Researcher: The target is a bacterial uracil-DNA glycosylase-like domain-containing protein: MPAASLTSLVAQVRQCQLCQHALPHGVNPVIQIDPLARILIAGQAPGLAVHKSGIPFDDKSGDRLRDWLGIDKDTLYDPKQIAILPMGFCYPGKGKNGDLAPMKMCAQTWRQPLLNHLTDVKLTLLIGKYAQDYHLPNRQQTLTETVKDWRNLPSGIIALPHPSPRNNIWLAKNPWFAEDLLPVIKSTVQNILHA

The starting binder is a nanobody: QVQLQESGGGLVQAGGSLRLSCAASGNTISGYGVGWYRQAPGKEREFVAGIVGDETNYADSVKGRFTISRDNAKNTVYLQMNSLKPEDTAVYYCAAKSLTSGSDYWGQGTQVTVSS

A model of the two together, with the target as the first chain:
């Protein structure tokens, strides 16, 4: 009846090869999780650099994410503060206009058992459309509308665009994000991490 | 445990089409992630296409020409190969990985030869 320990579950995740025959670059599951985490980052999937290093957000997107949250690397990589669970744990490969979508089998297999161990999370950050689709299943709004509607999302949930440099045009077109939402995010993150 | 039998290979002129079949027995193919690989003489085996759940992926060299699909009623995974080129000549292998145990199974291969 009791679920497997998180340590055992993480070991199974790190040894996962379920998508091997659909991943041209092979498998390398990348996650960060501890039961004490107070913030959950629900990312999309590792990019190629992260696939090679095994370190979540060890790329330009991670630089921007840390800036958005007002945190440094030591804070981001403290699993007792921050869990990082992308929708797909493995790099899906490159498509025409960026990385391919995360493999749906990954979340279907692992996500709920892992989430069951995160009982102390006060803030969940939904990065990009795939995390938003999973965690906001009744959403009818576009990504932009969802991010802009942050005051009306469920308590403890904030939606974000992907922090990739590929989104620079979106950021330029949506100045309210930096002016109105980022200060709220930084204050919320600081309050949680210093509580 | 699953057994895989490839079929549908043969000789075809460049620009032609073939459909490969990977028929599974001993278990339901829907419980597996399935891939097609190919190996030309003197070369390493390379990934061609794969299907896990409802998600598909393709090697760059075959995107837009090849389509992988699964028919659960026939317990078979297909590779539709269109606009074939001489460089597609290889032995094509089907592989299946159990989504429950992680065990990996391979077929014996089927020859595809594309003449110029």
């Amino acid at each position: 009846m009791p679920a497997a320990s998180l340590t055992s579950l993480v070991a199974q995740v790190r040894q996962c090869q379920l998508c091997q025959h659909a991943l041209p670059h092979g498998v390398n599951p990348v996650i960060q999780i501890d039961p004490l985490a107070r913030i959950l980052i629900a990312g999309q999937a590792p990019g190629l650099a992260v696939h090679k290093s095994g370190i979540p957000f060890d790329d330009k997107s991670g630089d921007r994410l840390r800036d958005w949250l007002g945190i440094d690397k030591d804070t981001l990589y403290d699993p007792k503060q921050i869990a990082i669970l992308p929708m797909g744990f493995c790099y899906p490969g490159k498509g025409k206009n960026g990385d391919l979508a995360p493999m749906k089998m990954c979340a279907q297999t692992w996500r709920q058992p892992l989430l069951n161990h995160l009982t102390d999370v006060k803030l969940t950050l939904l990065i990009g459309k795939y995390a938003q689709d999973y965690h906001l299943p009744n959403r009818q709004q576009t990504l932009t509308e969802t991010v802009k509607d942050w005051r009306n999302l469920p308590s403890g949930i904030i939606a974000l665009p992907h922090p990739s440099p590929r989104n620079n045009i979106w950021l330029a077109k949506n100045p309210w994000f930096a002016e109105d939402l980022l200060p709220v995010i930084k204050s919320t993150v600081q309050n949680i991490l210093h509580a | 445990q699953v057994q895989l039998q490839e079929s549908g290979g043969g000789l075809v002129q460049a620009g032609g089409s073939l459909r490969l079949s990977c028929a599974a027995s001993g278990n339901t193919i829907s419980g597996y992630g399935v891939g097609w690989y190919r190996q030309a003489p003197g070369k390493e085996r390379e990934f061609v296409a794969g299907i896990v759940g409802d998600e598909t992926n393709y090697a760059d060299s075959v995107k837009g020409r090849f389509t992988i699909s699964r028919d659960n009623a026939k317990n078979t995974v297909y590779l539709q190969m269109n606009s074939l080129k001489p460089e597609d000549t290889a032995v094509y292998y089907c592989a299946a990985k159990s989504l429950t145990s992680g065990s990996d199974y391979w077929g014996q291969g089927t020859q595809v030869t594309v003449s110029s």

How does it sit, numbering each chain sequentially?

Modeller: All structures and outcomes here are model predictions, untested by experiment. The nanobody surrounds the target's helical H21, hydrogen-bonding to it through Y37 and D104 and touching it with A95. Framework F47 covers target A22 and P24, while K63 bonds to the backbone of target K94.

In CDR2, V52 meets target C19, A22 and M105, E55 lies against target M103 and K104, and N57 bonds to the target backbone at A22 and P92. In CDR3, K97 reaches target Q17 and Q20, and L99 touches target L18.

Researcher: Is the V52->L variant predicted to improve on this design?

Modeller: Yes, an improvement, and it becomes the parent for further swaps. Leucine keeps valine's contacts and adds target M103, so its extra reach probably fills this methionine-rich patch better.

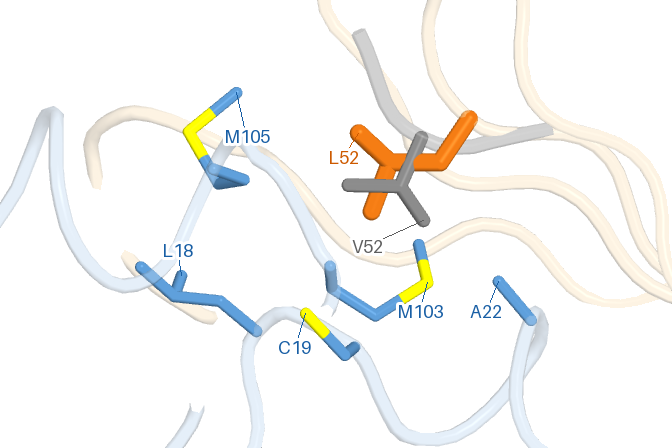
V52->L, old side chain gray and new orange, with target L18, C19, A22, M103 and M105 in blue. Throughout, dashed lines are the polar contacts of just the one model drawn; the text counts only contacts that most of the models share.

Researcher: Does K97->S retain less predicted affinity than the parent?

Modeller: Yes, less. Lysine lies along target Q17, L18 and Q20, hydrogen-bonding to Q20. Serine bonds to target H21 instead, in a different pose, and seems too short to replace that packing.

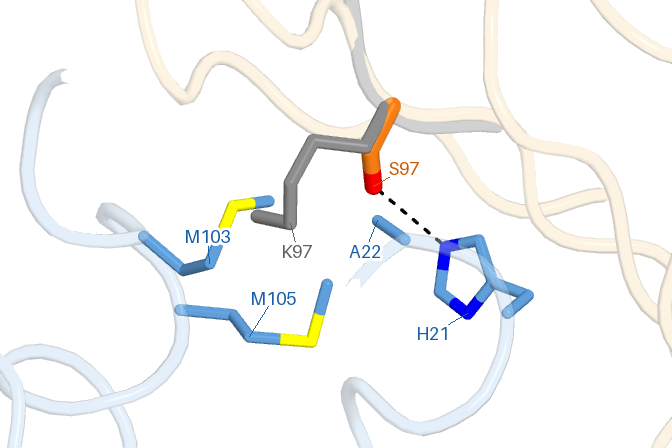
K97->S, with the parent overlaid on the new pose, beside target H21, A22, M103 and M105.

Researcher: Does G50->R, in CDR2, reduce binding?

Modeller: Yes, predicted binding falls sharply. Glycine grazes target H21 and A22, whereas arginine leaves no reliable pose. There is probably no room for it.

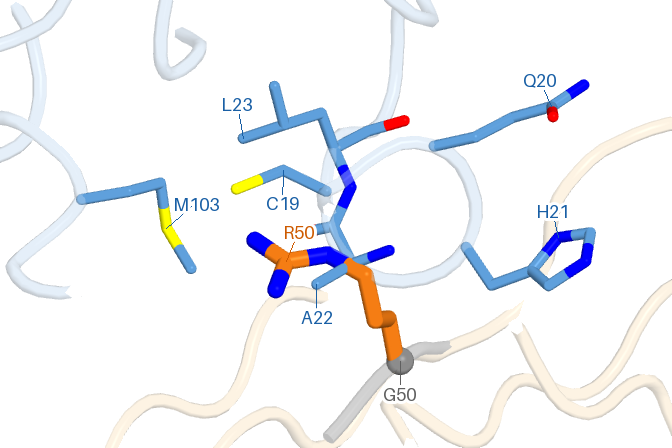
G50->R on the parent's pose, near target H21, A22 and M103.

Researcher: What is the expected outcome of G50->E?

Modeller: Likely much impaired. Glycine's light touch on the target helix again gives way to an uncertain placement. With both charges failing, size is the likelier problem.

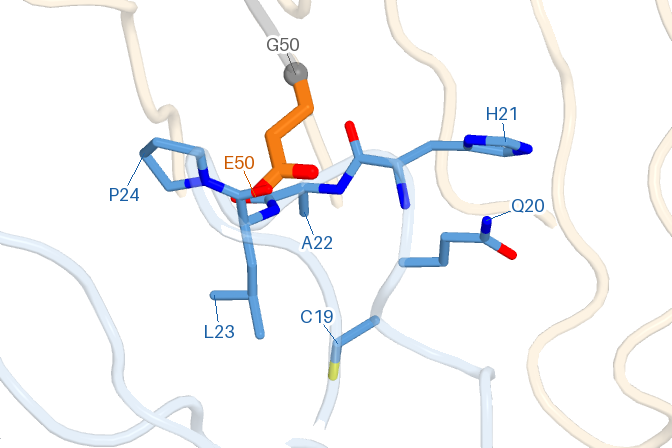
G50->E on the parent's pose, near target C19 through P24.

Researcher: Does E55->G strengthen binding?

Modeller: No, modelled binding gets weaker. Glutamate rests against target M103 and K104 and hydrogen-bonds to the latter's backbone. Glycine, lacking a side chain, keeps no lasting contact.

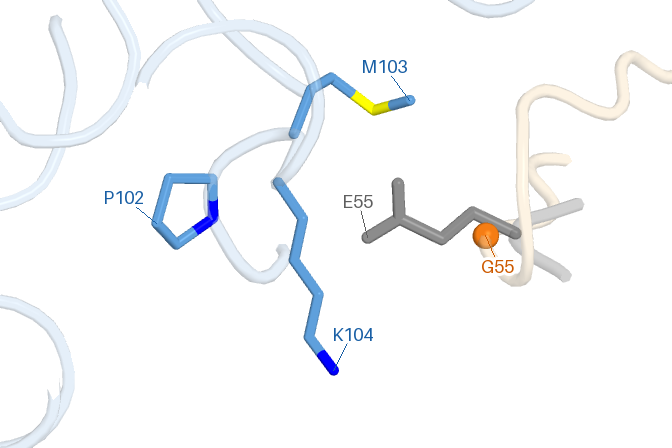
E55->G beside target P102, M103 and K104.

Researcher: Quick check on K97->I: gain, loss or wash?

Modeller: A large predicted loss. Isoleucine touches target Q17 and H21, giving up lysine's contacts with target L18 and Q20 as the pose shifts. A branched hydrocarbon may suit this partly polar surface poorly.

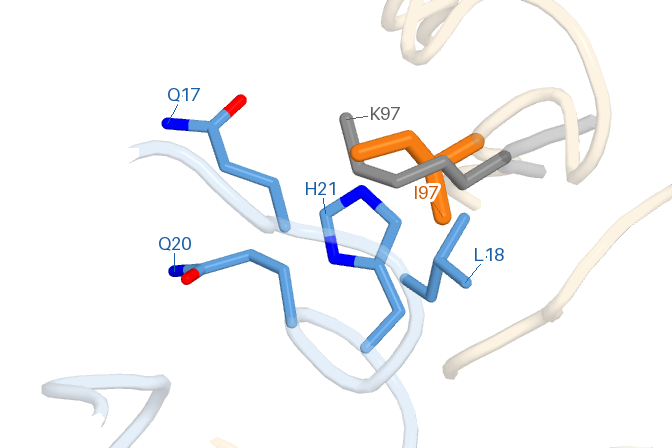
K97->I beside target Q17, L18, Q20 and H21.

Researcher: Is G31->L, in CDR1, predicted to improve on the parent?

Modeller: Yes, and it is carried forward alongside L52. Neither glycine nor leucine holds a target contact here. Binder N57 regains its starting bond to the backbone of target P92, absent in the parent, so the benefit may be indirect.

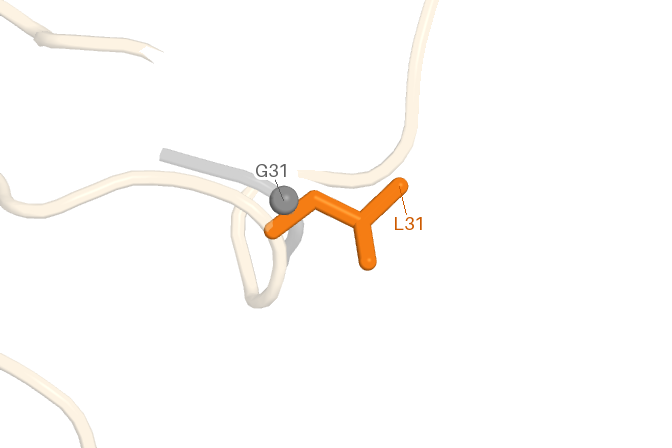
G31->L, with no target residue close enough to draw.

Researcher: Does S98->T, in CDR3, retain less affinity than this new parent?

Modeller: Yes, far less in the prediction. Serine brushes target L18, while threonine has no stable contact. Binder L52 and L99 pick up target L18, but K97 loses it, L52 leaves target A22, and N57 loses its bond to target P92. The added methyl seems to disturb the wider fit.

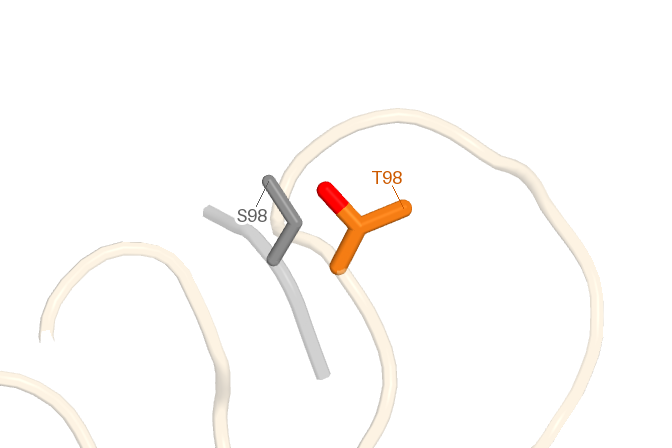
S98->T, with no target residue within drawing range.

Researcher: Does G102->I reduce binding?

Modeller: Yes, computed binding drops steeply. This CDR3 glycine skims target L18, and isoleucine makes no persistent contact. The same contacts disappear elsewhere as with S98->T, although binder L52 gains target L18 and binder L99 gains target T109. The loop may need glycine's flexibility.

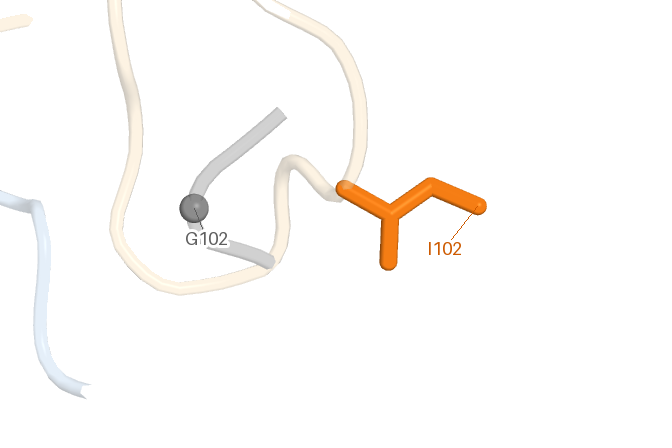
G102->I, with the parent overlaid on the new pose and no target residue near enough to show.

Researcher: What is expected of G35->H, in CDR1?

Modeller: Likely severely impaired. Glycine only just reaches target H21, and histidine yields no trustworthy pose. Its ring probably crowds the space that H21 occupies.

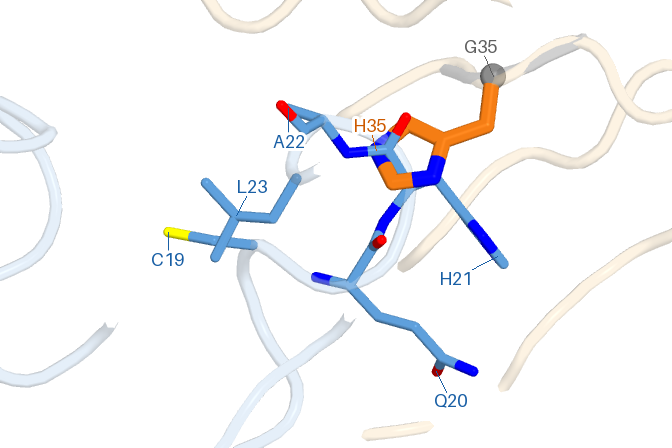
G35->H on the parent's pose, near target C19 through L23.

Researcher: Does G50->L strengthen binding?

Modeller: No, predicted binding is far weaker. Glycine fits beside target H21 and A22, but the leucine variant cannot be placed with confidence. A nonpolar side chain failing too supports the crowding explanation.

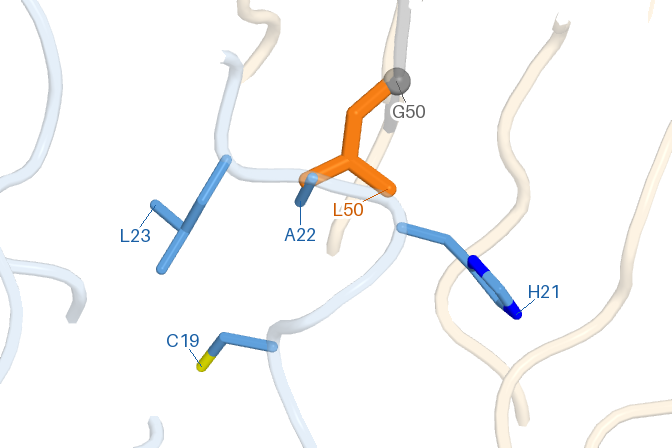
G50->L on the parent's pose, near target C19, H21, A22 and L23.

Researcher: And L99->R: gain, loss or wash?

Modeller: A heavy predicted loss. In this parent, leucine rests on target M105, while arginine gives no dependable pose. Its charge is probably unwelcome against that hydrophobic surface.

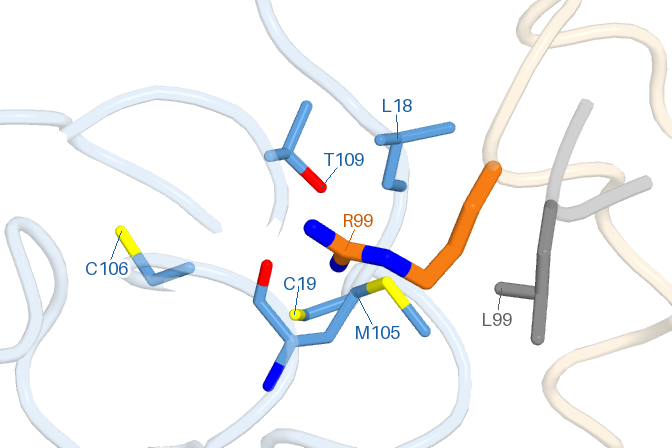
L99->R on the parent's pose, near target L18, M105 and T109.

Researcher: Is N57->R predicted to improve on the parent?

Modeller: Yes, and it becomes the new parent. Asparagine touches target P24 and bonds to the target backbone at A22 and P92. Arginine lies across target A22, P24 and L100, bonding to the backbone at P92 and A101. Its length and multiple hydrogen-bond donors appear to suit these loops, even though binder K97 loses its bond to target Q20.

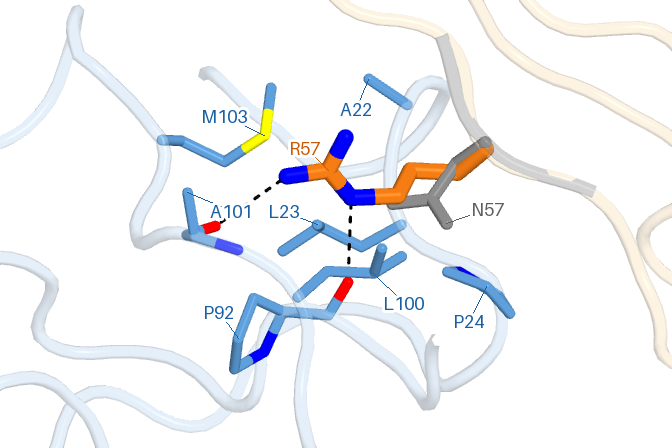
N57->R among target A22, P24, P92, L100 and A101.

Researcher: With R57 in the binder, does E55->G retain less affinity than the parent?

Modeller: Yes, far less is predicted. Glycine again gives up the packing on target M103 and K104 and the backbone bond. These contacts don't explain why the cost is larger now.

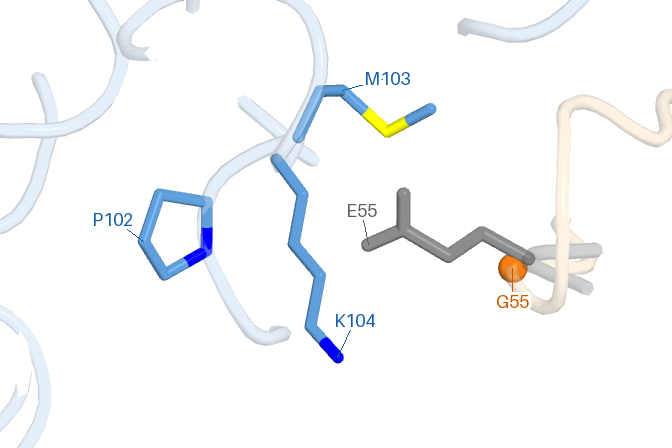
E55->G next to target P102, M103 and K104.

Researcher: What is the expected outcome of Y58->L, in CDR2?

Modeller: Likely comparable, so the parent keeps tyrosine. Either side chain only grazes target P24, suggesting that the aromatic ring adds little.

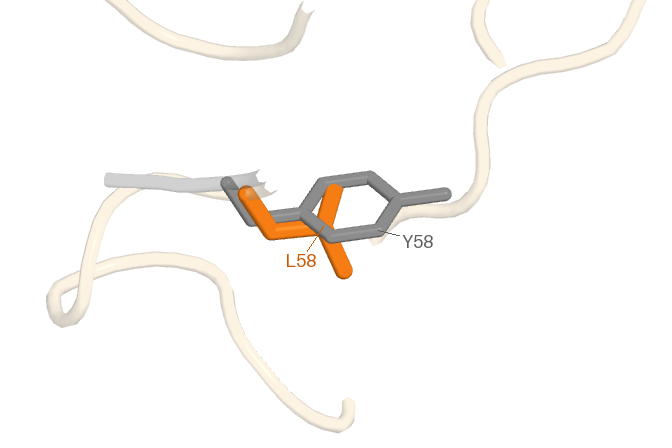
Y58->L, with no target residue close enough to show.

Researcher: Does G50->S strengthen binding?

Modeller: No, modelled binding is much weaker. Where glycine made only glancing contact, serine presses on target A22 and bonds to its backbone, and binder K97 recovers its bond to target Q20. However, binder F47 and R57 both lose target A22. Even this small side chain seems to displace better packing.

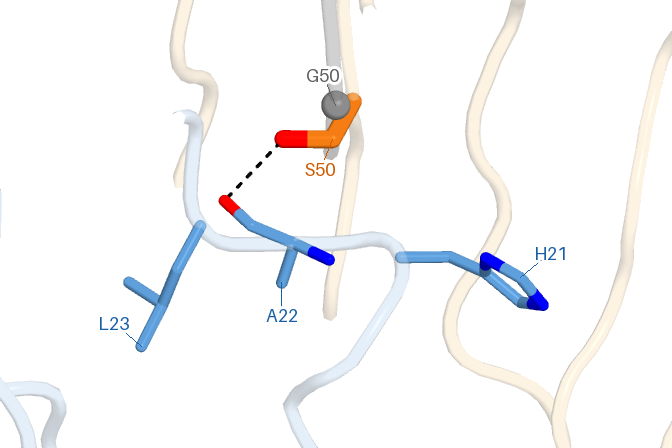
G50->S beside target H21, A22 and L23.

Researcher: Is A95->S, in CDR3, a gain, loss or wash?

Modeller: A large predicted loss. Serine keeps alanine's contact with target H21 and adds a hydrogen bond to it, so the contacts alone don't explain this. Burying a hydroxyl may cost more than the bond returns.

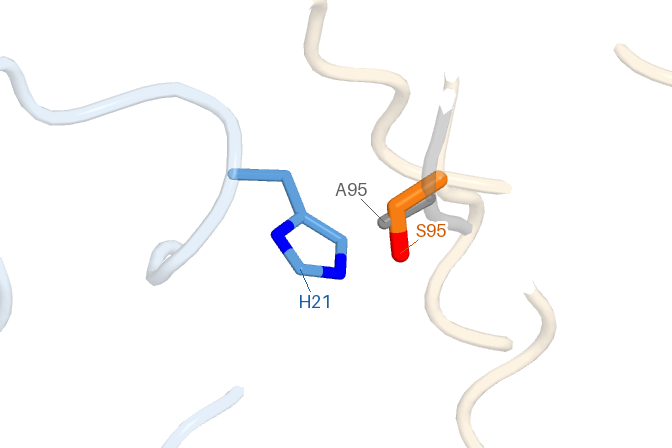
A95->S beside target H21.

Researcher: Which design is best overall?

Modeller: The one carrying G31->L, V52->L and N57->R, which has a confidently modelled interface and is predicted to be far better than the start: QVQLQESGGGLVQAGGSLRLSCAASGNTISLYGVGWYRQAPGKEREFVAGILGDETRYADSVKGRFTISRDNAKNTVYLQMNSLKPEDTAVYYCAAKSLTSGSDYWGQGTQVTVSS

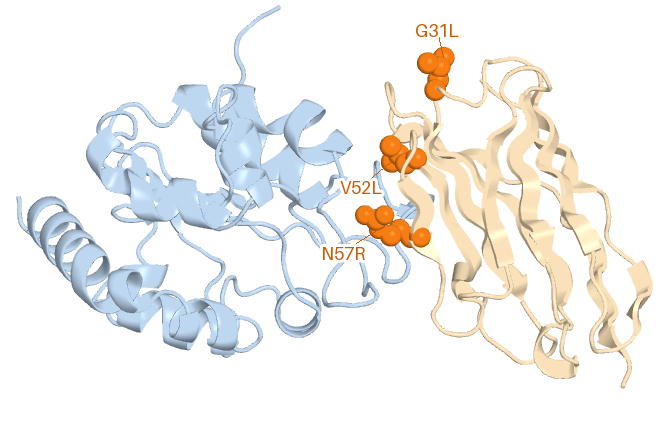
The final complex, target pale blue and binder pale orange, with side chains changed from the start as orange spheres.

Researcher: What does this target want from a binder?

Modeller: The predictions favor enclosing target H21 with binder Y37, A95, K97, D104 and W106, while F47 and K63 hold nearby target loops. Of these, only 95 and 97 are probed by swaps: alanine beats serine at 95, and long, flexible lysine beats serine and isoleucine at 97.

They also favor binder leucines at 52 and 99 against the target's methionine patch, and glutamate at 55 and arginine at 57 for packing combined with backbone hydrogen bonds. Leucine at 31 appears to help indirectly, and 58 tolerates leucine.

They argue against replacing the binder's glycines at 35, 50 and 102, or putting threonine at 98 or arginine at 99. Close to target H21 and A22, leaving room appears to matter more than adding a hydrogen bond.